# Side-chain requirements of a nanobody against a Bet v I/Major latex protein

A lysine on one of the target's helices is the most distinctive residue of this site. In the starting model, the nanobody's CDR3 loop both packs against it and holds it with backbone hydrogen bonds. The target is a Bet v I/Major latex protein domain-containing protein from fabids. All structures and binding effects described here are computed predictions, and none has been measured.

Target sequence: MAALTFTEEFTSTVEAKRLFTAMILEGDSLLPRLLPQVVKSIETIEGNGGPGTVKKLTFAEGQHVKHRIDALDKDNLTHSYTAIDGVILLDKFESIAYDIKFEATPGGGCKGTFVSKYFPKPDAEIKEEEIKEGKEKAAALYKVVEDYLVANPQACA

Starting nanobody: EVQLVESGGGVVQPGGSLRLSCAASGFTSNDPIMYWYRQAAGIERELIASINSKDIAIYVDSVKGRFTISRDNSENTMYLQMNSLRAEDTGLYYCAALNIKFTGLSRPRRYWGQGTLVTVSS

Backbone model:
């Protein structure tokens, strides 16, 4: 079963530590506040925040995904997690693994790198459009958080 | 076709008030997040407030306590009540909407109005 690997990059004028804090460290509280019509809640259902922790993300429509934390490095601004259950798997994937890294750029901004690995179920028919649409939705959520941070320079400082 | 039309801009003295309106049409099934942005001369467009489908409002620090965002779903209209206006509030005010649904097949779209000018003369 060959994994499908994708790499996405972005840049931002927001400092890397602030973006990492908003999206990764404080995302459980911030995303439901900023995007309640999309994200209803993010709850820890197993573990205490370290590797092995399982979080349940509930969407406003009632469906959910479960993420397992694989690694978190606050000093190097890296985070790894795996979607192990829920609608993001489309009944076509066993799991999706994510590796995220934020890096400071000259001038005070940030470069982010997102690597995703999709592990198909046997005989799954994969439509590239489904994967692309999911990535576009994730990018839109990210942009909402970025706009908030630009508008609120003290947030996640 | 989604359309956002702002109104209510004008010239006002410092300390004064204005109420902006944004009439929205063309949305089909879900309530978008609605936003007010402003753009002063020479500056990039900045978010100032948003309101979601549950009427939860977010404000940037510079307008907290002075501006109030609200919506009237029966008329598909969003409002921005601006009180205690200052010279730095001068700019072009844009209504925006984000329609995103995390489940199902849909592409996120951000829609913009054409803007309404607010001038706070000192």
């Amino acid at each position: 079963m060959a994994a499908l690997t994708f790499t996405e990059e972005f840049t931002s004028t927001v400092e890397a530590k602030r973006l990492f804090t908003a999206m990764i460290l404080e995302g459980d509280s911030l995303l439901p506040r900023l995007l309640p019509q999309v994200v209803k809640s993010i709850e820890t259902i197993e573990g205490n925040g370290g590797p092995g922790t399982v979080k349940k993300l509930t969407f406003a429509e009632g469906q959910h995904v479960k993420h397992r934390i694989d690694a978190l490095d606050k000093d190097n601004l890296t985070h790894s997690y795996t979607a192990i259950d829920g609608v993001i798997l489309l009944d076509k994937f066993e799991s999706i693994a994510y590796d995220i890294k934020f890096e400071a750029t000259p001038g005070g901004g940030c470069k982010g790198t997102f690597v995703s690995k999709y592990f198909p179920k046997p005989d799954a028919e994969i439509k590239e459009e489904e994967i692309k649409e999911g990535k576009e939705k994730a990018a839109a959520l990210y942009k909402v958080v970025e706009d908030y941070l630009v508008a609120n320079p003290q947030a996640c400082a | 076709e989604v359309q956002l039309v702002e109104s209510g801009g004008g010239v006002v003295q410092p300390g004064g008030s204005l109420r902006l309106s944004c009439a929205a049409s063309g949305f089909t099934s879900n309530d978008p997040i609605m936003y007010w942005y402003r753009q002063a001369a020479g500056i990039e467009r900045e978010l100032i407030a948003s309101i979601n489908s549950k009427d939860i409002a977010i404000y940037v620090d510079s307008v907290k306590g002075r501006f109030t965002i609200s919506r009237d779903n029966s008329e598909n209209t969003m409002y921005l009540q601006m009180n205690s206006l200052r010279a730095e509030d001068t700019g072009l005010y844009y209504c925006a909407a984000l329609n995103i649904k995390f489940t199902g097949l849909s592409r996120p779209r951000r829609y913009w109005g054409q803007g309404t000018l607010v001038t706070v003369s000192s």

Numbering runs sequentially along each chain and follows no antibody scheme. The lysine is target Lys137, and beside it binder Phe102 rests on target Val38, Phe59 and Leu141. CDR1 and CDR2 meet the target loop around Pro36 and Gln37, while CDR2 and the framework reach the target helix bearing Asp147, Tyr148 and Ala151. Each step makes two substitutions in the binder, always on the best design so far.

## Lys101Asp + Ser106Tyr

In CDR3, Lys101 lies against target Glu61 and hydrogen-bonds through its backbone to target Lys137, while the backbone of Ser106 bonds to target Glu133. Bearing Lys101Asp + Ser106Tyr, the binder is predicted to bind the target less strongly, and the starting design stays. The variant cannot be placed reliably. Repulsion between the new aspartate and target Glu61 is plausible, although the bulky tyrosine may also contribute.

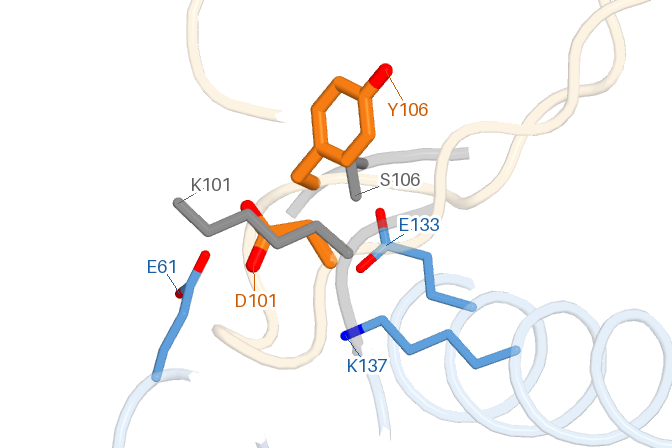
Lys101Asp + Ser106Tyr, with old side chains in gray, new ones in orange, and target Glu61, Glu133 and Lys137 in blue. Throughout, dashed lines are the polar contacts of just the one model drawn; a bond that most other predictions lack is treated as absent in the text.

## Asp31Pro + Ile33Val

In CDR1, Asp31 grazes target Gln37, and Ile33 contacts target Leu35 and Gln37. Relative to the best design so far, Asp31Pro + Ile33Val gives a roughly equivalent binder in the model, and the pair is not kept. Pro31 still grazes target Gln37, while Val33 retains only target Leu35. Binder Pro32 gains packing on target Gln37 and Val38, which may offset a lost backbone bond from binder Lys101 and the approach of binder Arg110 to the like-charged target Lys143.

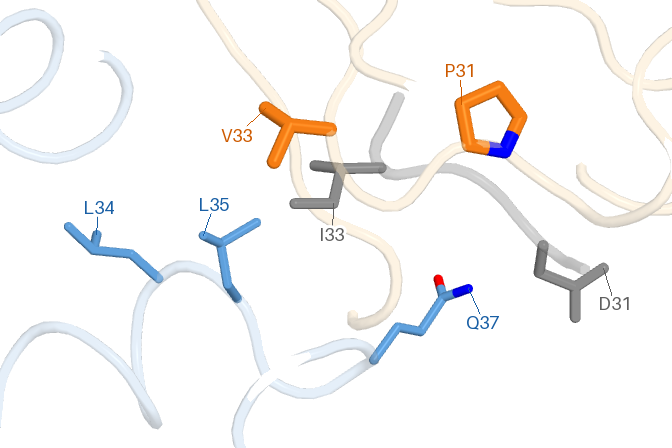
Asp31Pro + Ile33Val beside target Leu34, Leu35 and Gln37.

## Thr103Val + Leu105Ser

Thr103 of CDR3 rests on target Gln63, and Leu105 only brushes target Glu133. With Thr103Val + Leu105Ser, affinity for the target is expected to increase, and both substitutions are carried forward. Val103 now contacts target Phe59 and Glu61 as well as Gln63, and Ser105 hydrogen-bonds to target Glu133. Either could explain the gain: a methyl in place of a hydroxyl suits an aromatic neighbor, and serine suits a carboxylate better than leucine does.

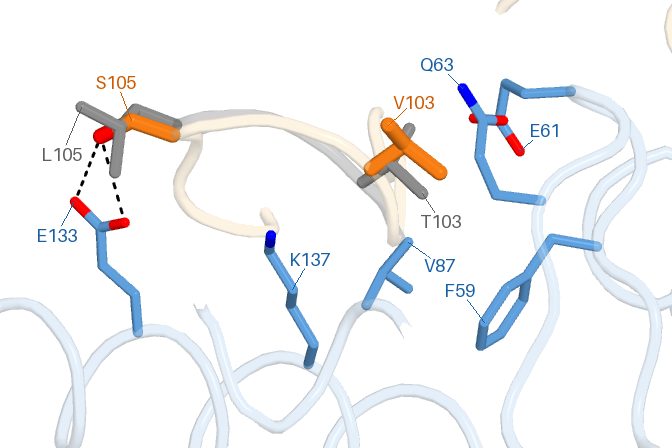
Thr103Val + Leu105Ser with target Phe59, Glu61, Gln63 and Glu133.

## Ile58Trp + Val103Tyr

Ile58 of CDR2 touches target Leu34 at this stage, and Val103 sits against target Phe59, Glu61 and Gln63. The model suggests that Ile58Trp + Val103Tyr leaves affinity far lower than before, so the pair is discarded. No dependable pose emerges. Both substitutions put a large ring where a compact branched side chain fits, so crowding at either position is a reasonable inference.

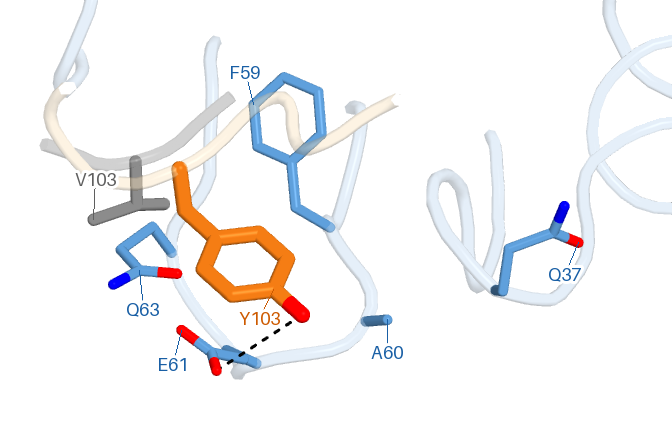
Val103Tyr among target Gln37, Phe59, Glu61 and Gln63.

## Phe102Tyr + Pro108Leu

Phe102 contacts target Val38, Phe59, Lys137 and Leu141, and Pro108, further along CDR3, lies on target Glu136, Lys137 and Ala140. Carrying Phe102Tyr + Pro108Leu, the binder is severely impaired in predicted binding and is set aside. Its placement is uncertain. The added hydroxyl may be costly in largely nonpolar surroundings, or the loop may need the rigidity of proline.

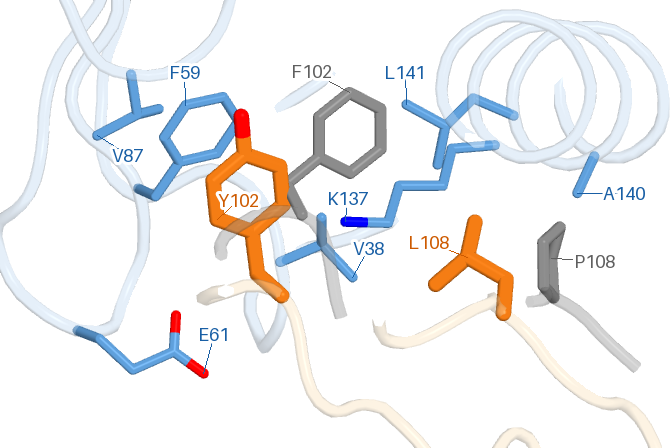
Phe102Tyr + Pro108Leu with target Val38, Phe59, Lys137, Ala140 and Leu141.

## Ser106Lys + Pro108Lys

Ser106 now makes only glancing contact with target Glu133 and Lys137, whereas Pro108 still covers target Glu136, Lys137 and Ala140. Bearing Ser106Lys + Pro108Lys, the binder is predicted to bind much less strongly, and neither lysine is kept. The new contacts cannot be assigned with confidence. A second large loss involving Pro108 suggests that the proline matters, though added positive charge near target Lys137 could also be responsible.

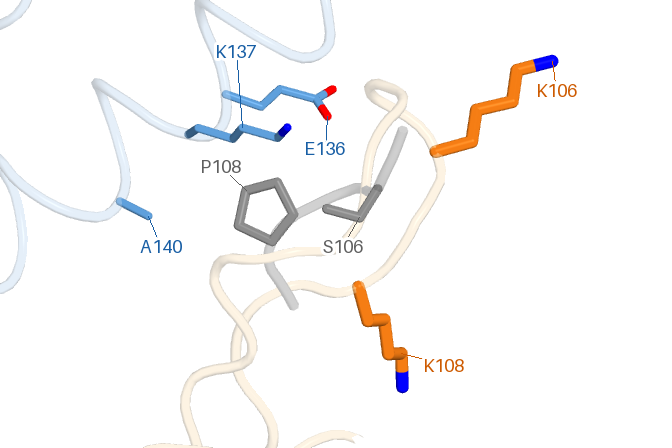
Ser106Lys + Pro108Lys laid onto the earlier design's pose, beside target Glu136, Lys137 and Ala140.

## Lys54Gly + Arg109Lys

Neither Lys54 in CDR2 nor Arg109 in CDR3 has a persistent contact with the target. Relative to the best design so far, Lys54Gly + Arg109Lys yields a binder of about the same computed affinity, and it is not adopted. Gly54 just reaches target Pro36, and Lys109 still has no lasting partner, so there is probably little to gain or lose.

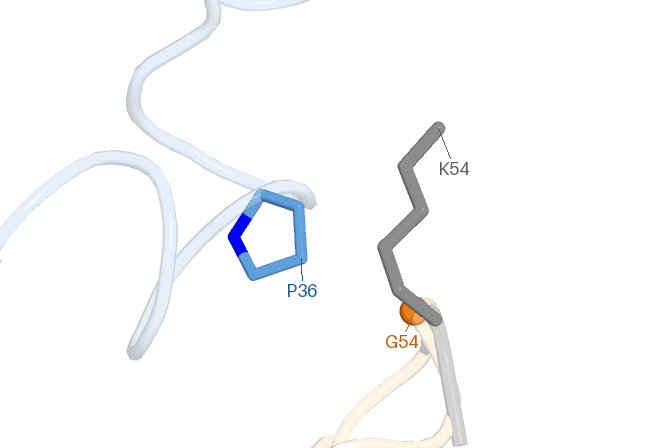
Lys54Gly near target Pro36, with the old binder laid onto the new pose.

## Ser53Pro + Ile56Phe

In CDR2, Ser53 lightly touches target Gln37, and Ile56 makes no consistent contact. With Ser53Pro + Ile56Phe, predicted affinity increases, and this variant becomes the best design so far. Pro53 packs against target Gln37, Phe56 spans target Leu34 and Tyr148, and binder Asn52 gains a hydrogen bond to the backbone of target Leu34. The phenyl ring seems to cover nonpolar surface that isoleucine misses, and proline may steady the loop, but their shares cannot be separated.

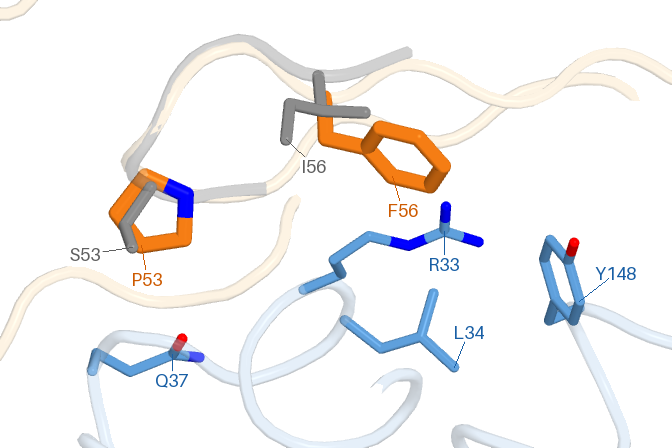
Ser53Pro + Ile56Phe with target Arg33, Leu34, Gln37 and Tyr148, the old binder laid onto the new pose.

## Lys54Asn + Phe56Leu

Lys54 now leans on target Pro36, and Phe56 on target Leu34 and Tyr148. The model suggests that Lys54Asn + Phe56Leu leaves affinity about where it was, so the pair is not retained. Asn54 keeps the contact with target Pro36, and Leu56 meets target Arg33 and Leu34. Elsewhere, binder Lys64 bonds to the backbone of target Ala151, and binder Ile100 trades target Ala140 for Lys137 and Leu141. An aromatic ring therefore appears dispensable at position 56, at least alongside these adjustments.

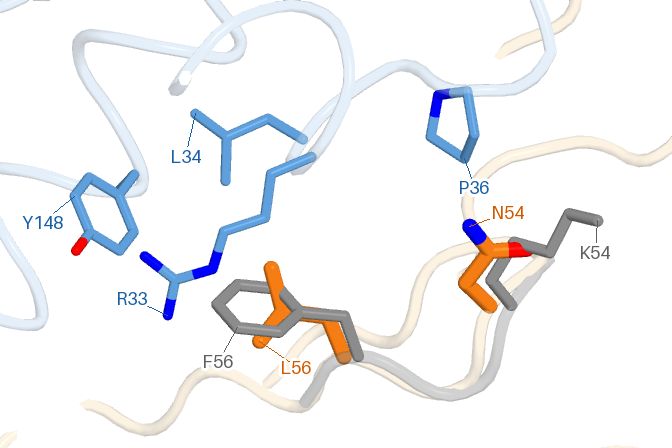
Lys54Asn + Phe56Leu with target Arg33, Leu34, Pro36 and Tyr148.

## Ile58Pro + Phe102Asn

Ile58 here contacts target Tyr148 and Ala151, and Phe102 remains among target Val38, Phe59, Lys137 and Leu141. Carrying Ile58Pro + Phe102Asn, the binder is greatly impaired in modelled binding and is dropped. Pro58 retains only target Tyr148. Asn102 keeps its backbone bond and adds a hydrogen bond to target Gln63, but packs only against target Phe59, while binder Lys101 and Ser105 lose their hydrogen bonds. A small polar group probably cannot replace the ring's packing, although proline may also distort CDR2.

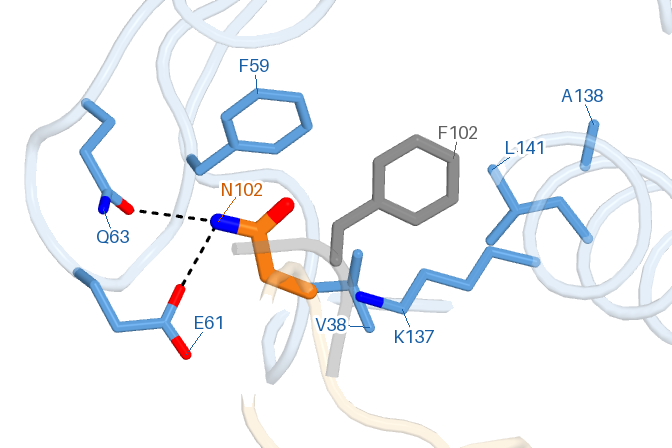
Phe102Asn among target Val38, Phe59, Gln63, Lys137 and Leu141.

## Asn30Glu + Ile58Asp

Asn30 of CDR1 touches target Gln37 and bonds to its backbone, while Ile58 lies on target Tyr148 and Ala151. Bearing Asn30Glu + Ile58Asp, the binder is expected to bind less strongly, and the pair is rejected. Glu30 has no stable contact, and binder Asn52 loses its bond to target Leu34. Asp58 stays on target Tyr148 and bonds to target Asn152. That new bond apparently fails to repay the lost ones or the cost of a charge on nonpolar surface.

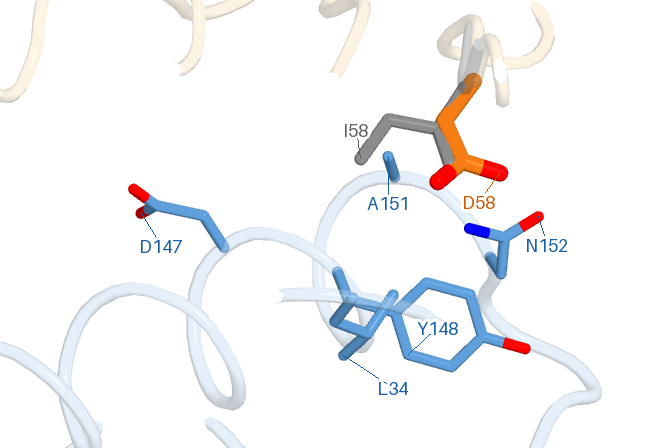
Ile58Asp beside target Tyr148, Ala151 and Asn152.

## Ala57Thr + Ile100Leu

Ala57 of CDR2 has no regular target partner, and Ile100 of CDR3 contacts target Val38 and Ala140. Relative to the best design so far, Ala57Thr + Ile100Leu makes the nanobody a better predicted binder, and both substitutions go forward. Leu100 keeps those contacts and adds target Lys137 and Leu141, while Thr57 remains unengaged. The different branching of leucine is the likelier cause, though it is not tested alone.

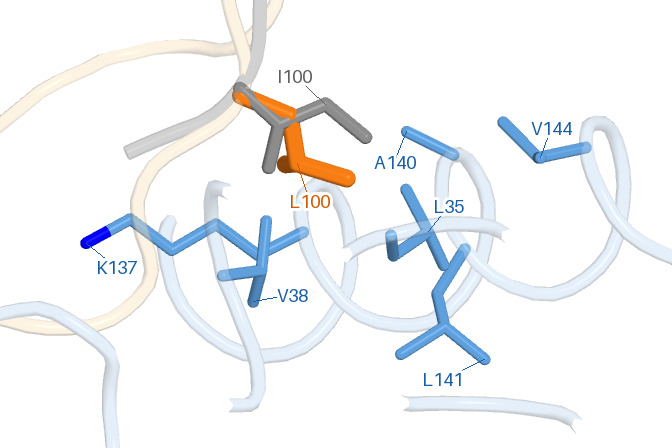
Ile100Leu among target Val38, Lys137, Ala140 and Leu141.

## Asn52Phe + Ser105Asp

Asn52 of CDR2 now bonds to the backbone of target Arg33 and Leu34 and touches target Pro36, while Ser105 bonds to target Glu133. With Asn52Phe + Ser105Asp, affinity is expected to decrease sharply, and the variant is abandoned. The model finds no trustworthy arrangement of the complex. Either substitution could account for this, since a phenyl ring cannot reproduce the amide's hydrogen bonds and aspartate would face a negatively charged glutamate.

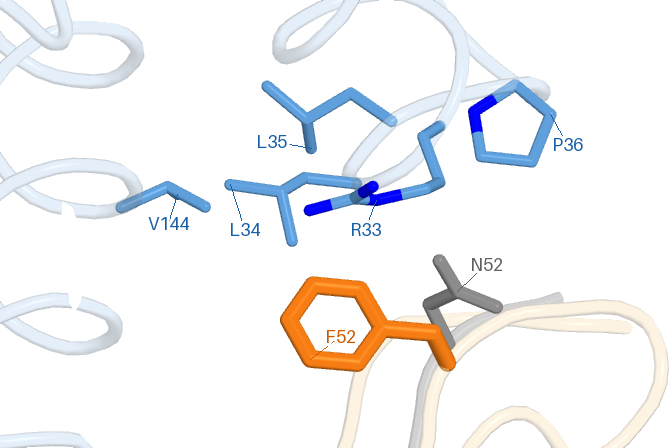
Asn52Phe beside target Arg33, Leu34, Leu35 and Pro36.

## Pro53Trp + Val103Lys

Pro53 rests on target Gln37, and Val103 on target Phe59, Glu61 and Gln63. The model suggests that Pro53Trp + Val103Lys leaves affinity much lower than before, so neither is kept. The binding geometry is unresolved. Despite the nearby target Glu61, lysine may be too large for position 103, as tyrosine may be, or tryptophan may crowd the target loop.

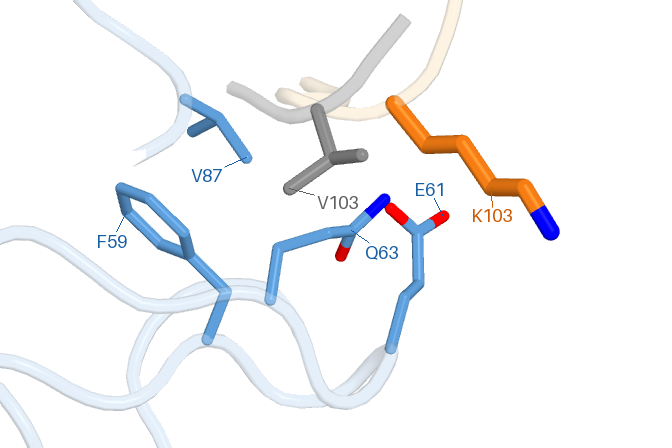
Val103Lys with target Phe59, Glu61, Gln63 and Val87.

## Lys54Leu + Ile58Phe

Lys54 contacts target Pro36, and Ile58 contacts target Tyr148. Carrying Lys54Leu + Ile58Phe, the binder is strongly impaired in predicted binding, and the best design so far stands. Both contacts survive, Phe58 adds target Ala151, and binder Pro53 adds target Pro36. The contacts do not explain this loss.

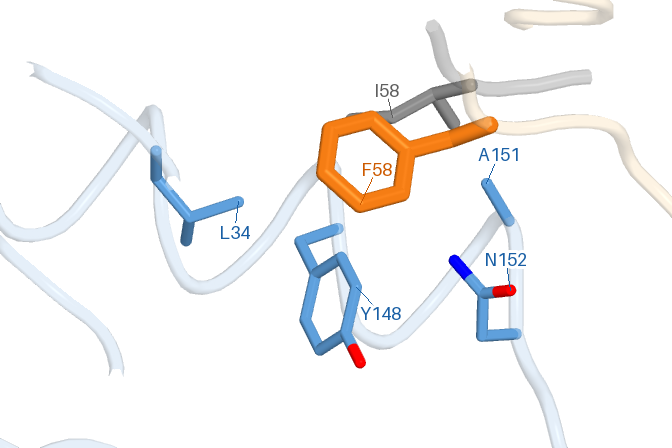
Ile58Phe with target Leu34, Tyr148, Ala151 and Asn152.

## Phe102Leu + Gly104Arg

Phe102 packs against target Val38, Phe59, Lys137 and Leu141, and both it and Gly104 bond to that lysine through their backbones. Bearing Phe102Leu + Gly104Arg, the binder is computed to bind less strongly, and the pair is not taken up. Both backbone bonds persist, but Leu102 no longer reaches target Leu141. Reduced packing may explain the decline, as may an arginine placed near target Lys137.

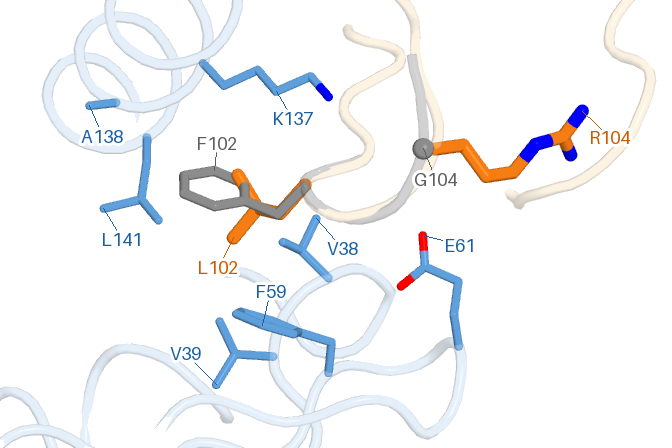
Phe102Leu + Gly104Arg with target Val38, Phe59, Lys137 and Leu141.

## Ser53Pro + Ile56Phe + Ala57Thr + Ile100Leu + Thr103Val + Leu105Ser

The best design overall carries these six substitutions. It is predicted to bind far better than the starting nanobody, and its interface is modelled with confidence.

Final sequence: EVQLVESGGGVVQPGGSLRLSCAASGFTSNDPIMYWYRQAAGIERELIASINPKDFTIYVDSVKGRFTISRDNSENTMYLQMNSLRAEDTGLYYCAALNLKFVGSSRPRRYWGQGTLVTVSS

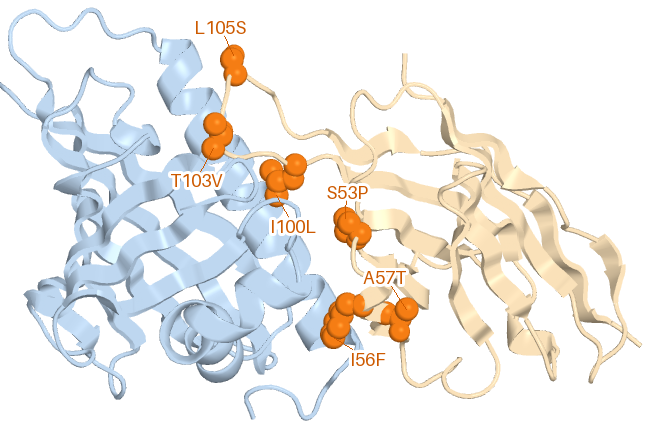
The whole final complex, with the target in pale blue, the binder in pale orange and the side chains that differ from the start as orange spheres.

The predictions favor a CDR3 that lays well-fitted nonpolar side chains on target Val38, Phe59, Ala140 and Leu141: leucine at binder position 100, phenylalanine at 102, valine at 103 and proline at 108. The backbone at 101, 102 and 104 holds target Lys137. Polar partners suit the surrounding acids, with binder Ser105 bonding to target Glu133, and binder Arg107 and Arg110 forming salt bridges to target Glu136 and Asp147, respectively.

In CDR2, the predictions favor asparagine at 52 to bond to the target backbone, proline at 53, phenylalanine or leucine at 56 against target Leu34, and isoleucine at 58 against target Tyr148. Because substitutions come in pairs, each preference is an inference. On that basis, the changes to avoid are replacing binder Asn52, Ile58, Phe102 or Pro108, placing large side chains at 53 or 103, and setting acidic residues at 101 or 105 opposite the target's glutamates.